Mutating a minibinder against Blastomonas MazF

The target is the transcriptional modulator of MazE/toxin MazF from an unclassified Blastomonas.

Target sequence: MRQFDLLVIEFPFVDQERVRLRPALVLSPAQFIADTGVASLAMITREAASPWPGDVVLVDQASAGLHKPSKVRMKFHSVAVDGAIAVGQLAPDDQRAIRAALKDHLAL

Starting binder: DNDNEMEVLILDKNGEILKEYKLEKEKLSEEKIDEIMKEIKKEAKKRKPSEENAVIVIVGEYSFPLYKKKGRDEAIEKIRRILEMFMQ

This is the structural model for those sequences.
Amino acid sequence: MRQFDLLVIEFPFVDQERVRLRPALVLSPAQFIADTGVASLAMITREAASPWPGDVVLVDQASAGLHKPSKVRMKFHSVAVDGAIAVGQLAPDDQRAIRAALKDHLAL
Amino acid sequence: DNDNEMEVLILDKNGEILKEYKLEKEKLSEEKIDEIMKEIKKEAKKRKPSEENAVIVIVGEYSFPLYKKKGRDEAIEKIRRILEMFMQ
């Protein structure tokens, strides 16, 4: 599992008593994940969802393993990634856009 | 759509639908997943492994192009895992 992998994961913040599968973007470096079993994730949503500040619309959904137009939201969770499924990785241009958005969002 | 429903599509190289499944979480079973996986493998085998545009499998929001023999079995396994997670 590497930074900018696209995961399918069961999300712990289910407001119902049901398990929900959500796409999420890996932000943590591979070594941290290997050492801890935990990754910092950014949530993925459909492009058509109402805008949030800092949303990044993906240019290459296919490389990400996504079928529909999608965006990365500056909405983060740190979770155990045991049992998560890697379905793709961001293309280089999308990785650059995410790095820029993270710098702005975190004021780095 | 809602979190209790999922669509599985098997597409040919031109994007034409070969098979379509509309799944409900509460009705999904291991028997149904086995049936879907058997059909995916059947359609993938009808195409030469060397063809770049064999079949594309859509599972809900996720796209699995089965273009190359390398990585095809891994993609098929991931499709099964997603269906099993959806069933749970």

Every structure and binding outcome here is a computer prediction, not a measurement.

Does E61L+Y62E+F64R+K78R weaken binding? In the starting binder, E61 makes a backbone hydrogen bond with target H67, Y62 packs against target V8, P23 and L66, F64 against target V87, and K78 contacts target I85 and A86.

Prediction: Yes, greatly, and no reliable pose emerges. Placing charges at 62 and 64, against nonpolar target side chains, is a plausible cause.

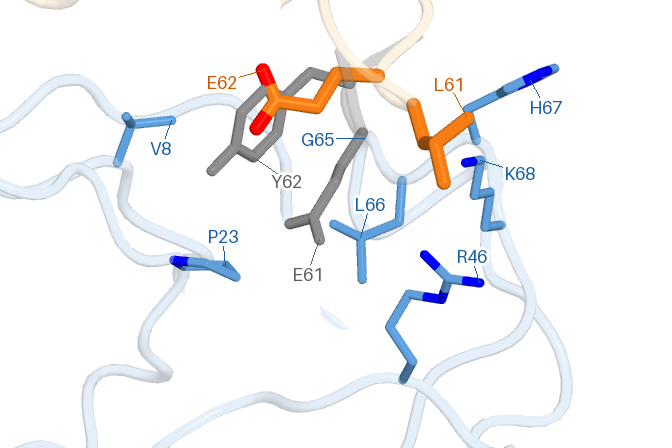
Y62E and E61L overlaid on the earlier pose near target V8, P23, L66 and H67, with old side chains gray, new ones orange and target residues blue. Dashes in these pictures mark polar contacts in a single prediction; the text goes by what most predictions agree on, which may be fewer bonds.

Is D3P+K13H+Y67S affinity-enhancing, affinity-reducing or affinity-neutral? Binder loop residue D3 forms a salt bridge with target R20, while K13 and Y67 make no lasting contact.

Prediction: Affinity-neutral. Proline still rests against R20, and binder D1 picks up the salt bridge, perhaps compensating.

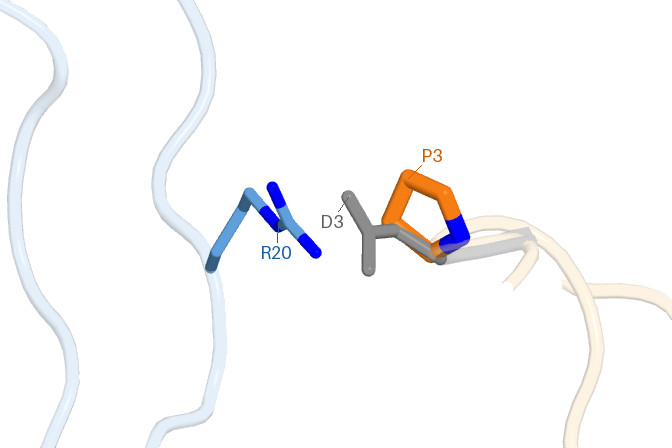
D3P beside target R20.

Does D3S+N4G+K78S favour or disfavour binding? Binder D3 pairs with target R20, and N4 is free of the target. From the second helix, K78 lies against target I85 and hydrogen-bonds to the A86 backbone.

Prediction: It disfavours binding. S3 and G4 have no stable contacts, and S78 only grazes I85 and A86. The serines are probably too short to replace what is lost.

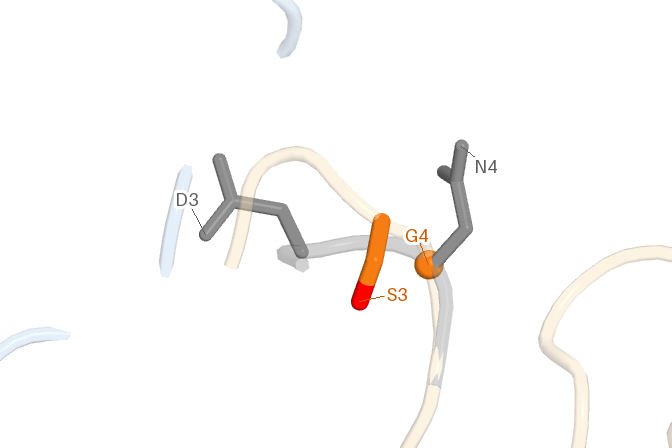
D3S and N4G, with the old binder overlaid on the new pose and no target residue close enough to draw.

Does D3N+K25I+G60F+Y62S weaken binding? Binder D3 pairs with target R20, K25 and G60 brush target V19 and H67 respectively, and Y62 covers target V8, P23 and L66.

Prediction: Yes, severely. The model cannot place this mutant reliably. Losing the ring at 62 is one suspect, and crowding from phenylalanine at 60 is another.

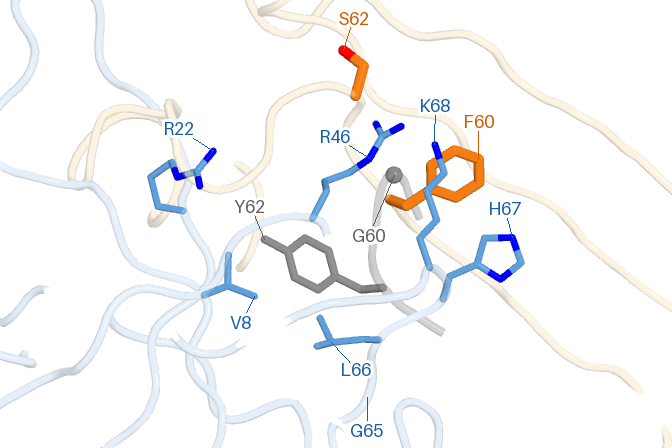
Y62S and G60F overlaid on the earlier pose near target V8, L66 and H67.

Is N4D+S63I+K78N affinity-enhancing, affinity-reducing or affinity-neutral? Binder N4 has no regular partner, and K78 contacts target I85 and A86. In the fourth strand, S63 bonds backbone to backbone with target G65 and touches target H67.

Prediction: Affinity-neutral. D4 gains a salt bridge with target R18, and I63 keeps the backbone bond while packing against target G65, L66 and H67. N78 touches I85 but loses the A86 bond, so gains and losses may cancel.

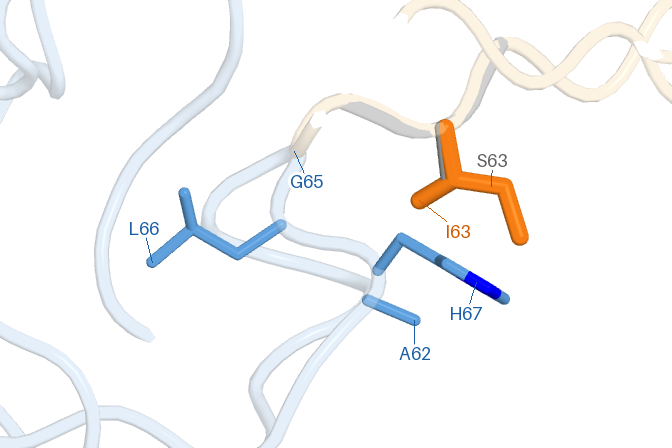
S63I beside target G65, L66 and H67.

Does D3I+I58V+R81M favour or disfavour binding? Binder D3 pairs with target R20, and I58, in the third strand, leans on target H67. Helix residue R81 touches target I85 and hydrogen-bonds to the A84 backbone.

Prediction: It does neither. I3 lies against target R18 and R20, V58 still reaches H67, and M81 still meets I85. Nonpolar contact seems able to stand in for the lost polar bonds.

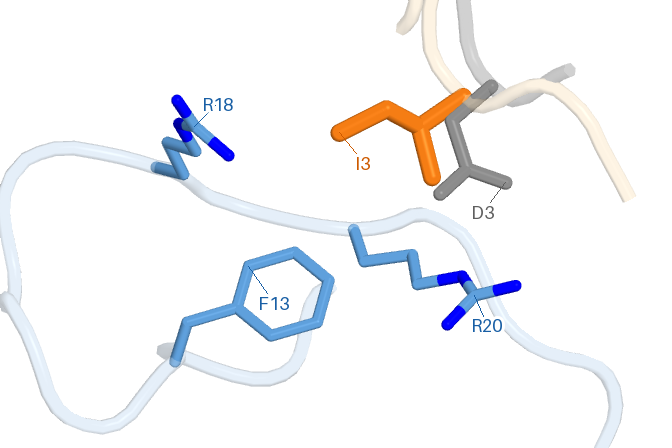
D3I near target F13, R18 and R20.

Does E16N+E61D+Y62F weaken binding? Binder E16 has no stable target contact, E61 bonds through its backbone to target H67, and Y62 sits on target V8, P23 and L66.

Prediction: No, it strengthens it, making this mutant the best design so far and the base for further mutations. N16 stays free, D61 keeps the backbone bond, and F62 adds target V87 to the ring's contacts. Dropping the hydroxyl may suit this nonpolar patch, though no mutation is tested alone.

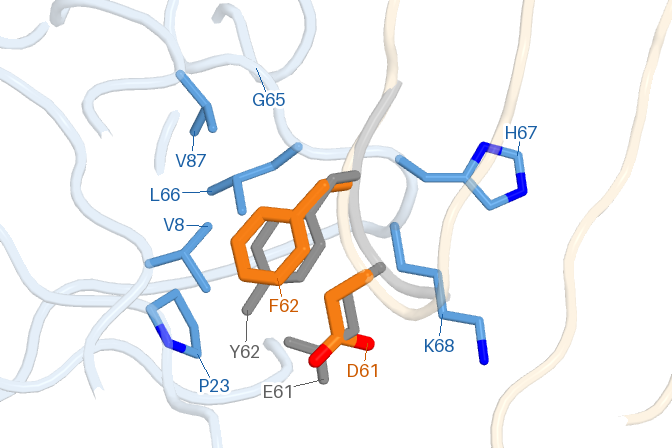
Y62F and E61D near target V8, P23, L66, H67 and V87.

Is D3W+F62V+K78I affinity-enhancing, affinity-reducing or affinity-neutral? In the best design so far, D3 pairs with target R20, F62 spans target V8, P23, L66 and V87, and K78 meets target I85 and A86.

Prediction: Strongly affinity-reducing. W3 packs against target R18 and R20, but V62 keeps only V87 and I78 hardly reaches its partners. Valine is probably too small to cover the ring's patch.

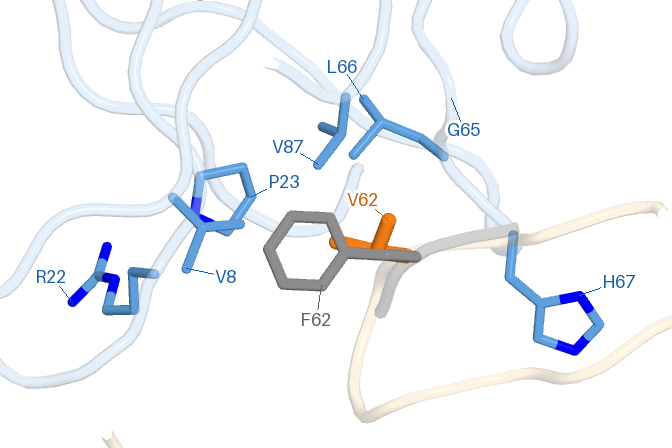
F62V among target V8, P23, L66 and V87.

Does N4Q+K25D+K78F+M85Q favour or disfavour binding? Binder N4 is free, K25 skims target V19, and K78 meets target I85 and A86. In the second helix, M85 nestles against target E10, L21 and I85.

Prediction: It heavily disfavours binding, leaving no trustworthy pose. A polar amide may fit poorly in methionine's largely nonpolar site, and phenylalanine cannot make lysine's side-chain hydrogen bond.

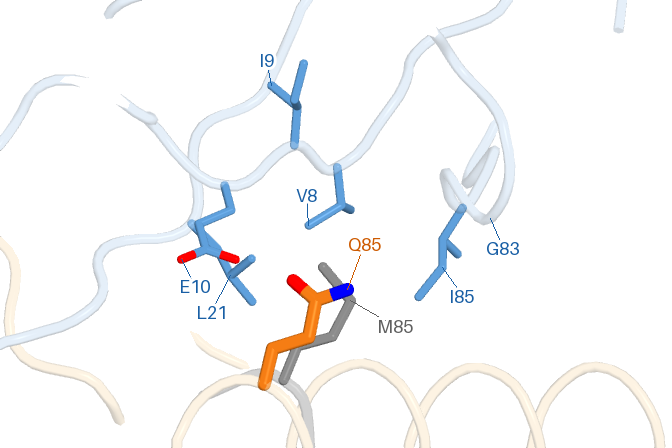
M85Q near target E10, L21 and I85.

Does D3E+M6L+G60N+M85T weaken binding? Binder D3 pairs with target R20, M6 and G60 lightly touch target L21 and H67 respectively, and M85 contacts target E10, L21 and I85.

Prediction: Yes, by a lot. E3 loses the salt bridge, L6 has no stable contact, N60 still skims H67, and T85 retains only L21. Binder R81 and I82 gain contacts with target G83 and I85 respectively, apparently too little to replace methionine's reach and the salt bridge.

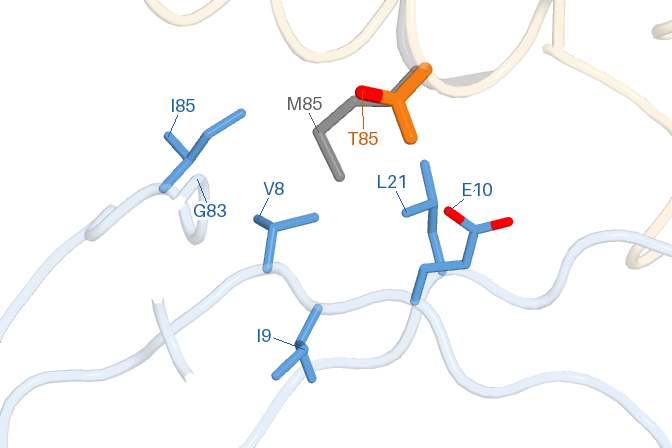
M85T near target E10, L21 and I85.

Is F64M+K78M+R81Y+M85A affinity-enhancing, affinity-reducing or affinity-neutral? Binder F64 rests on target V87. K78, R81 and M85 all touch target I85, with K78 also bonding to target A86 and M85 reaching target E10 and L21.

Prediction: Sharply affinity-reducing. M64 keeps V87, and M78 packs against target V8, I85 and V87 without the hydrogen bond. Y81 and A85 touch only L21, suggesting again that shortening residue 85 is costly.

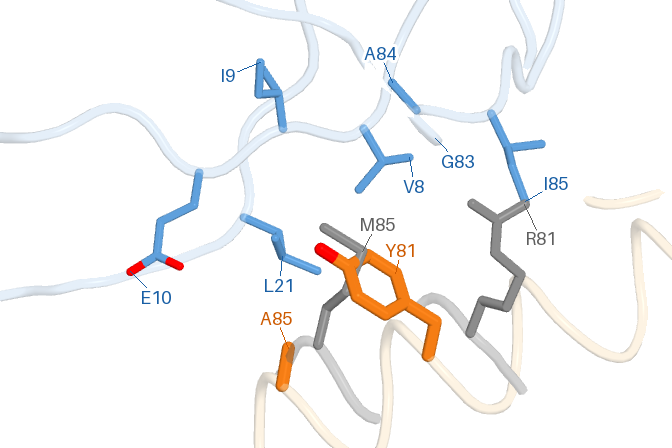
M85A and R81Y near target E10, L21 and I85.

Does D1K+D3G+K78G favour or disfavour binding? Binder D1 and D3 form salt bridges with target R46 and R20 respectively, and K78 contacts target I85 and A86.

Prediction: It strongly disfavours binding. K1 and G78 have no lasting contacts, and G3 merely brushes target V19 and R20. Lysine may be repelled by the arginines, while glycine offers no side chain and can destabilise a helix.

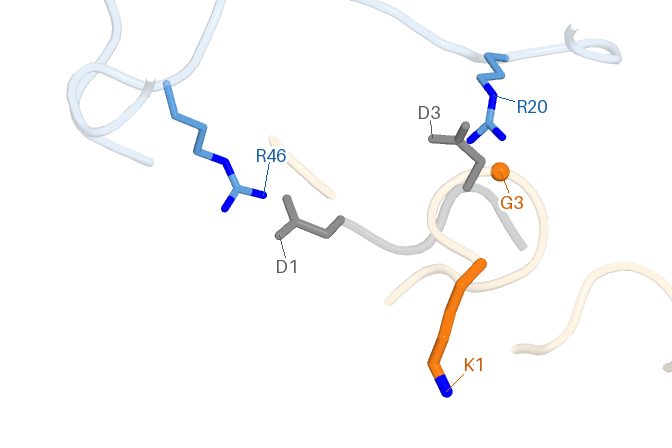
D3G and D1K near target R20 and R46.

Does D1S+D3P+F64I+Y67S weaken binding? Binder D1 and D3 pair with target R46 and R20, F64 rests on target V87, and Y67 has no regular partner.

Prediction: No, it strengthens it, and this becomes the best design so far. S1 makes a backbone hydrogen bond to R20, P3 packs against R20, and S67 stays free. Yet both salt bridges go, I64 only grazes V87, binder F62 loses V87, and binder K25 approaches the like-charged target R18. The contacts do not readily explain the gain.

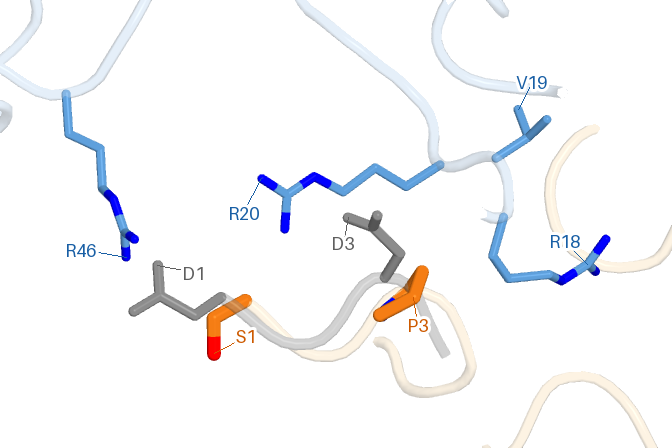
D3P and D1S near target R18, R20 and R46.

Is S1T+R81K+I82Y affinity-enhancing, affinity-reducing or affinity-neutral? In the best design so far, S1 bonds to target R20, while helix residues R81 and I82 lie against target I85 and V8 respectively.

Prediction: Markedly affinity-reducing. T1 loses the bond, K81 keeps I85, and Y82 touches V8 and target L21. Binder F62 and F86 gain target V87 and L21 respectively, but binder M85 loses target E10. The bulky tyrosine may disturb how the helix sits.

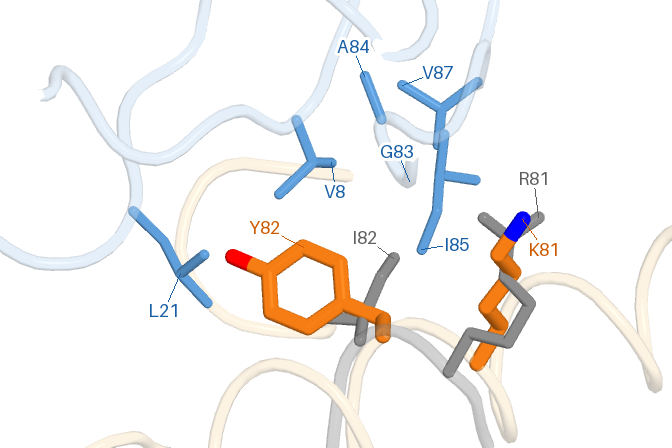
I82Y and R81K near target V8, L21 and I85.

Does S50G+D61E+F62Y+S63E favour or disfavour binding? Binder S50 is free, D61 and S63 bond to the backbone of target H67 and G65 respectively, and F62 covers target V8 and P23.

Prediction: It disfavours binding. G50 stays free and both backbone bonds survive. Y62 adds target L66, E63 hydrogen-bonds to H67, and binder M85 gains target V8 and I9, though binder S1 loses its R20 bond. The contacts leave the drop unclear, but it fits the earlier gain with D61 and F62.

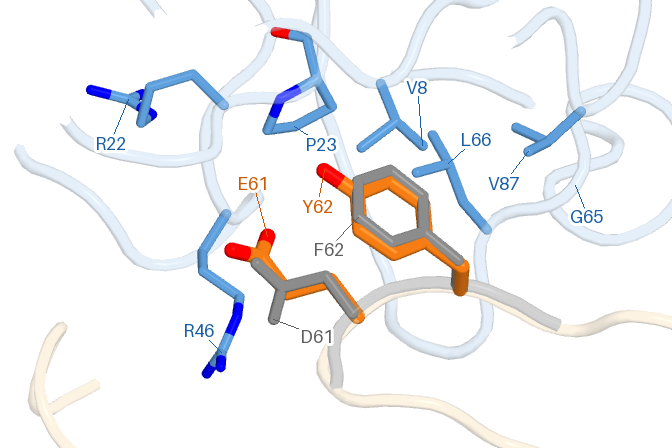
F62Y and D61E near target V8, P23 and L66.

Does P3Q+F62L+K78R+R81K weaken binding? Binder P3 touches target R20, F62 covers target V8 and P23, and K78 and R81 flank target I85, with K78 bonding to target A86.

Prediction: Yes, substantially. Q3, R78 and K81 preserve those contacts, but L62 keeps only V8. Binder M85 gains target I9, while binder S1 loses R20 and binder I82 loses V8. Leucine probably cannot replace a flat ring here.

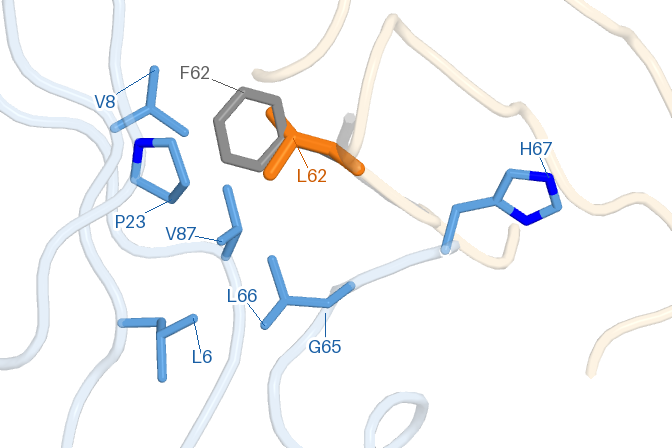
F62L near target V8, P23 and L66.

The best design overall carries D1S+D3P+E16N+E61D+Y62F+F64I+Y67S. It has a confidently modelled interface and is predicted to bind far better than the start.

Final binder: SNPNEMEVLILDKNGNILKEYKLEKEKLSEEKIDEIMKEIKKEAKKRKPSEENAVIVIVGDFSIPLSKKKGRDEAIEKIRRILEMFMQ

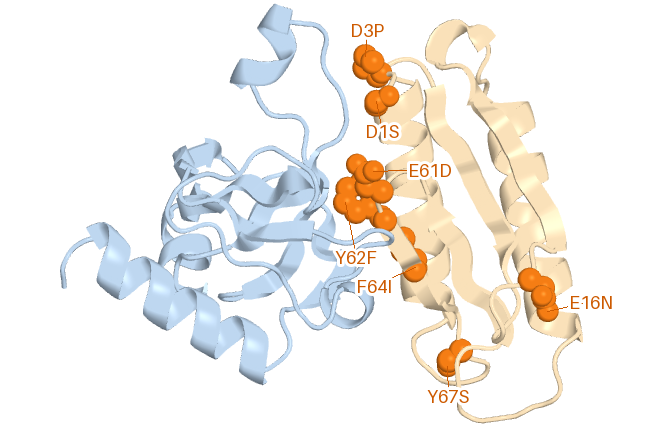
The final complex, with the target pale blue, the binder pale orange and side chains that differ from the start as orange spheres.

What does this target want? Since mutations always come in groups, preferences at single positions are inferences. The predictions favour an aromatic ring at binder position 62, probably phenylalanine, over target V8 and P23. Beside it, binder residues 61 and 63 bond to the backbone of target H67 and G65, and a nonpolar residue at 58 rests on H67.

On the binder's helix, the predictions favour a long, flexible methionine at 85 against target E10, L21 and I85, and isoleucine at 82 against target V8. Lysine at 78 bonds to target A86, although asparagine is tolerated in one mutant. Position 81 accepts arginine or methionine against target I85. At the binder's N-terminus, S1 and P3 engage target R20 without needing a salt bridge.

The predictions argue against nonaromatic residues at binder position 62, short or polar ones at 85, a bulky ring at 82, and glycine or serine at 78.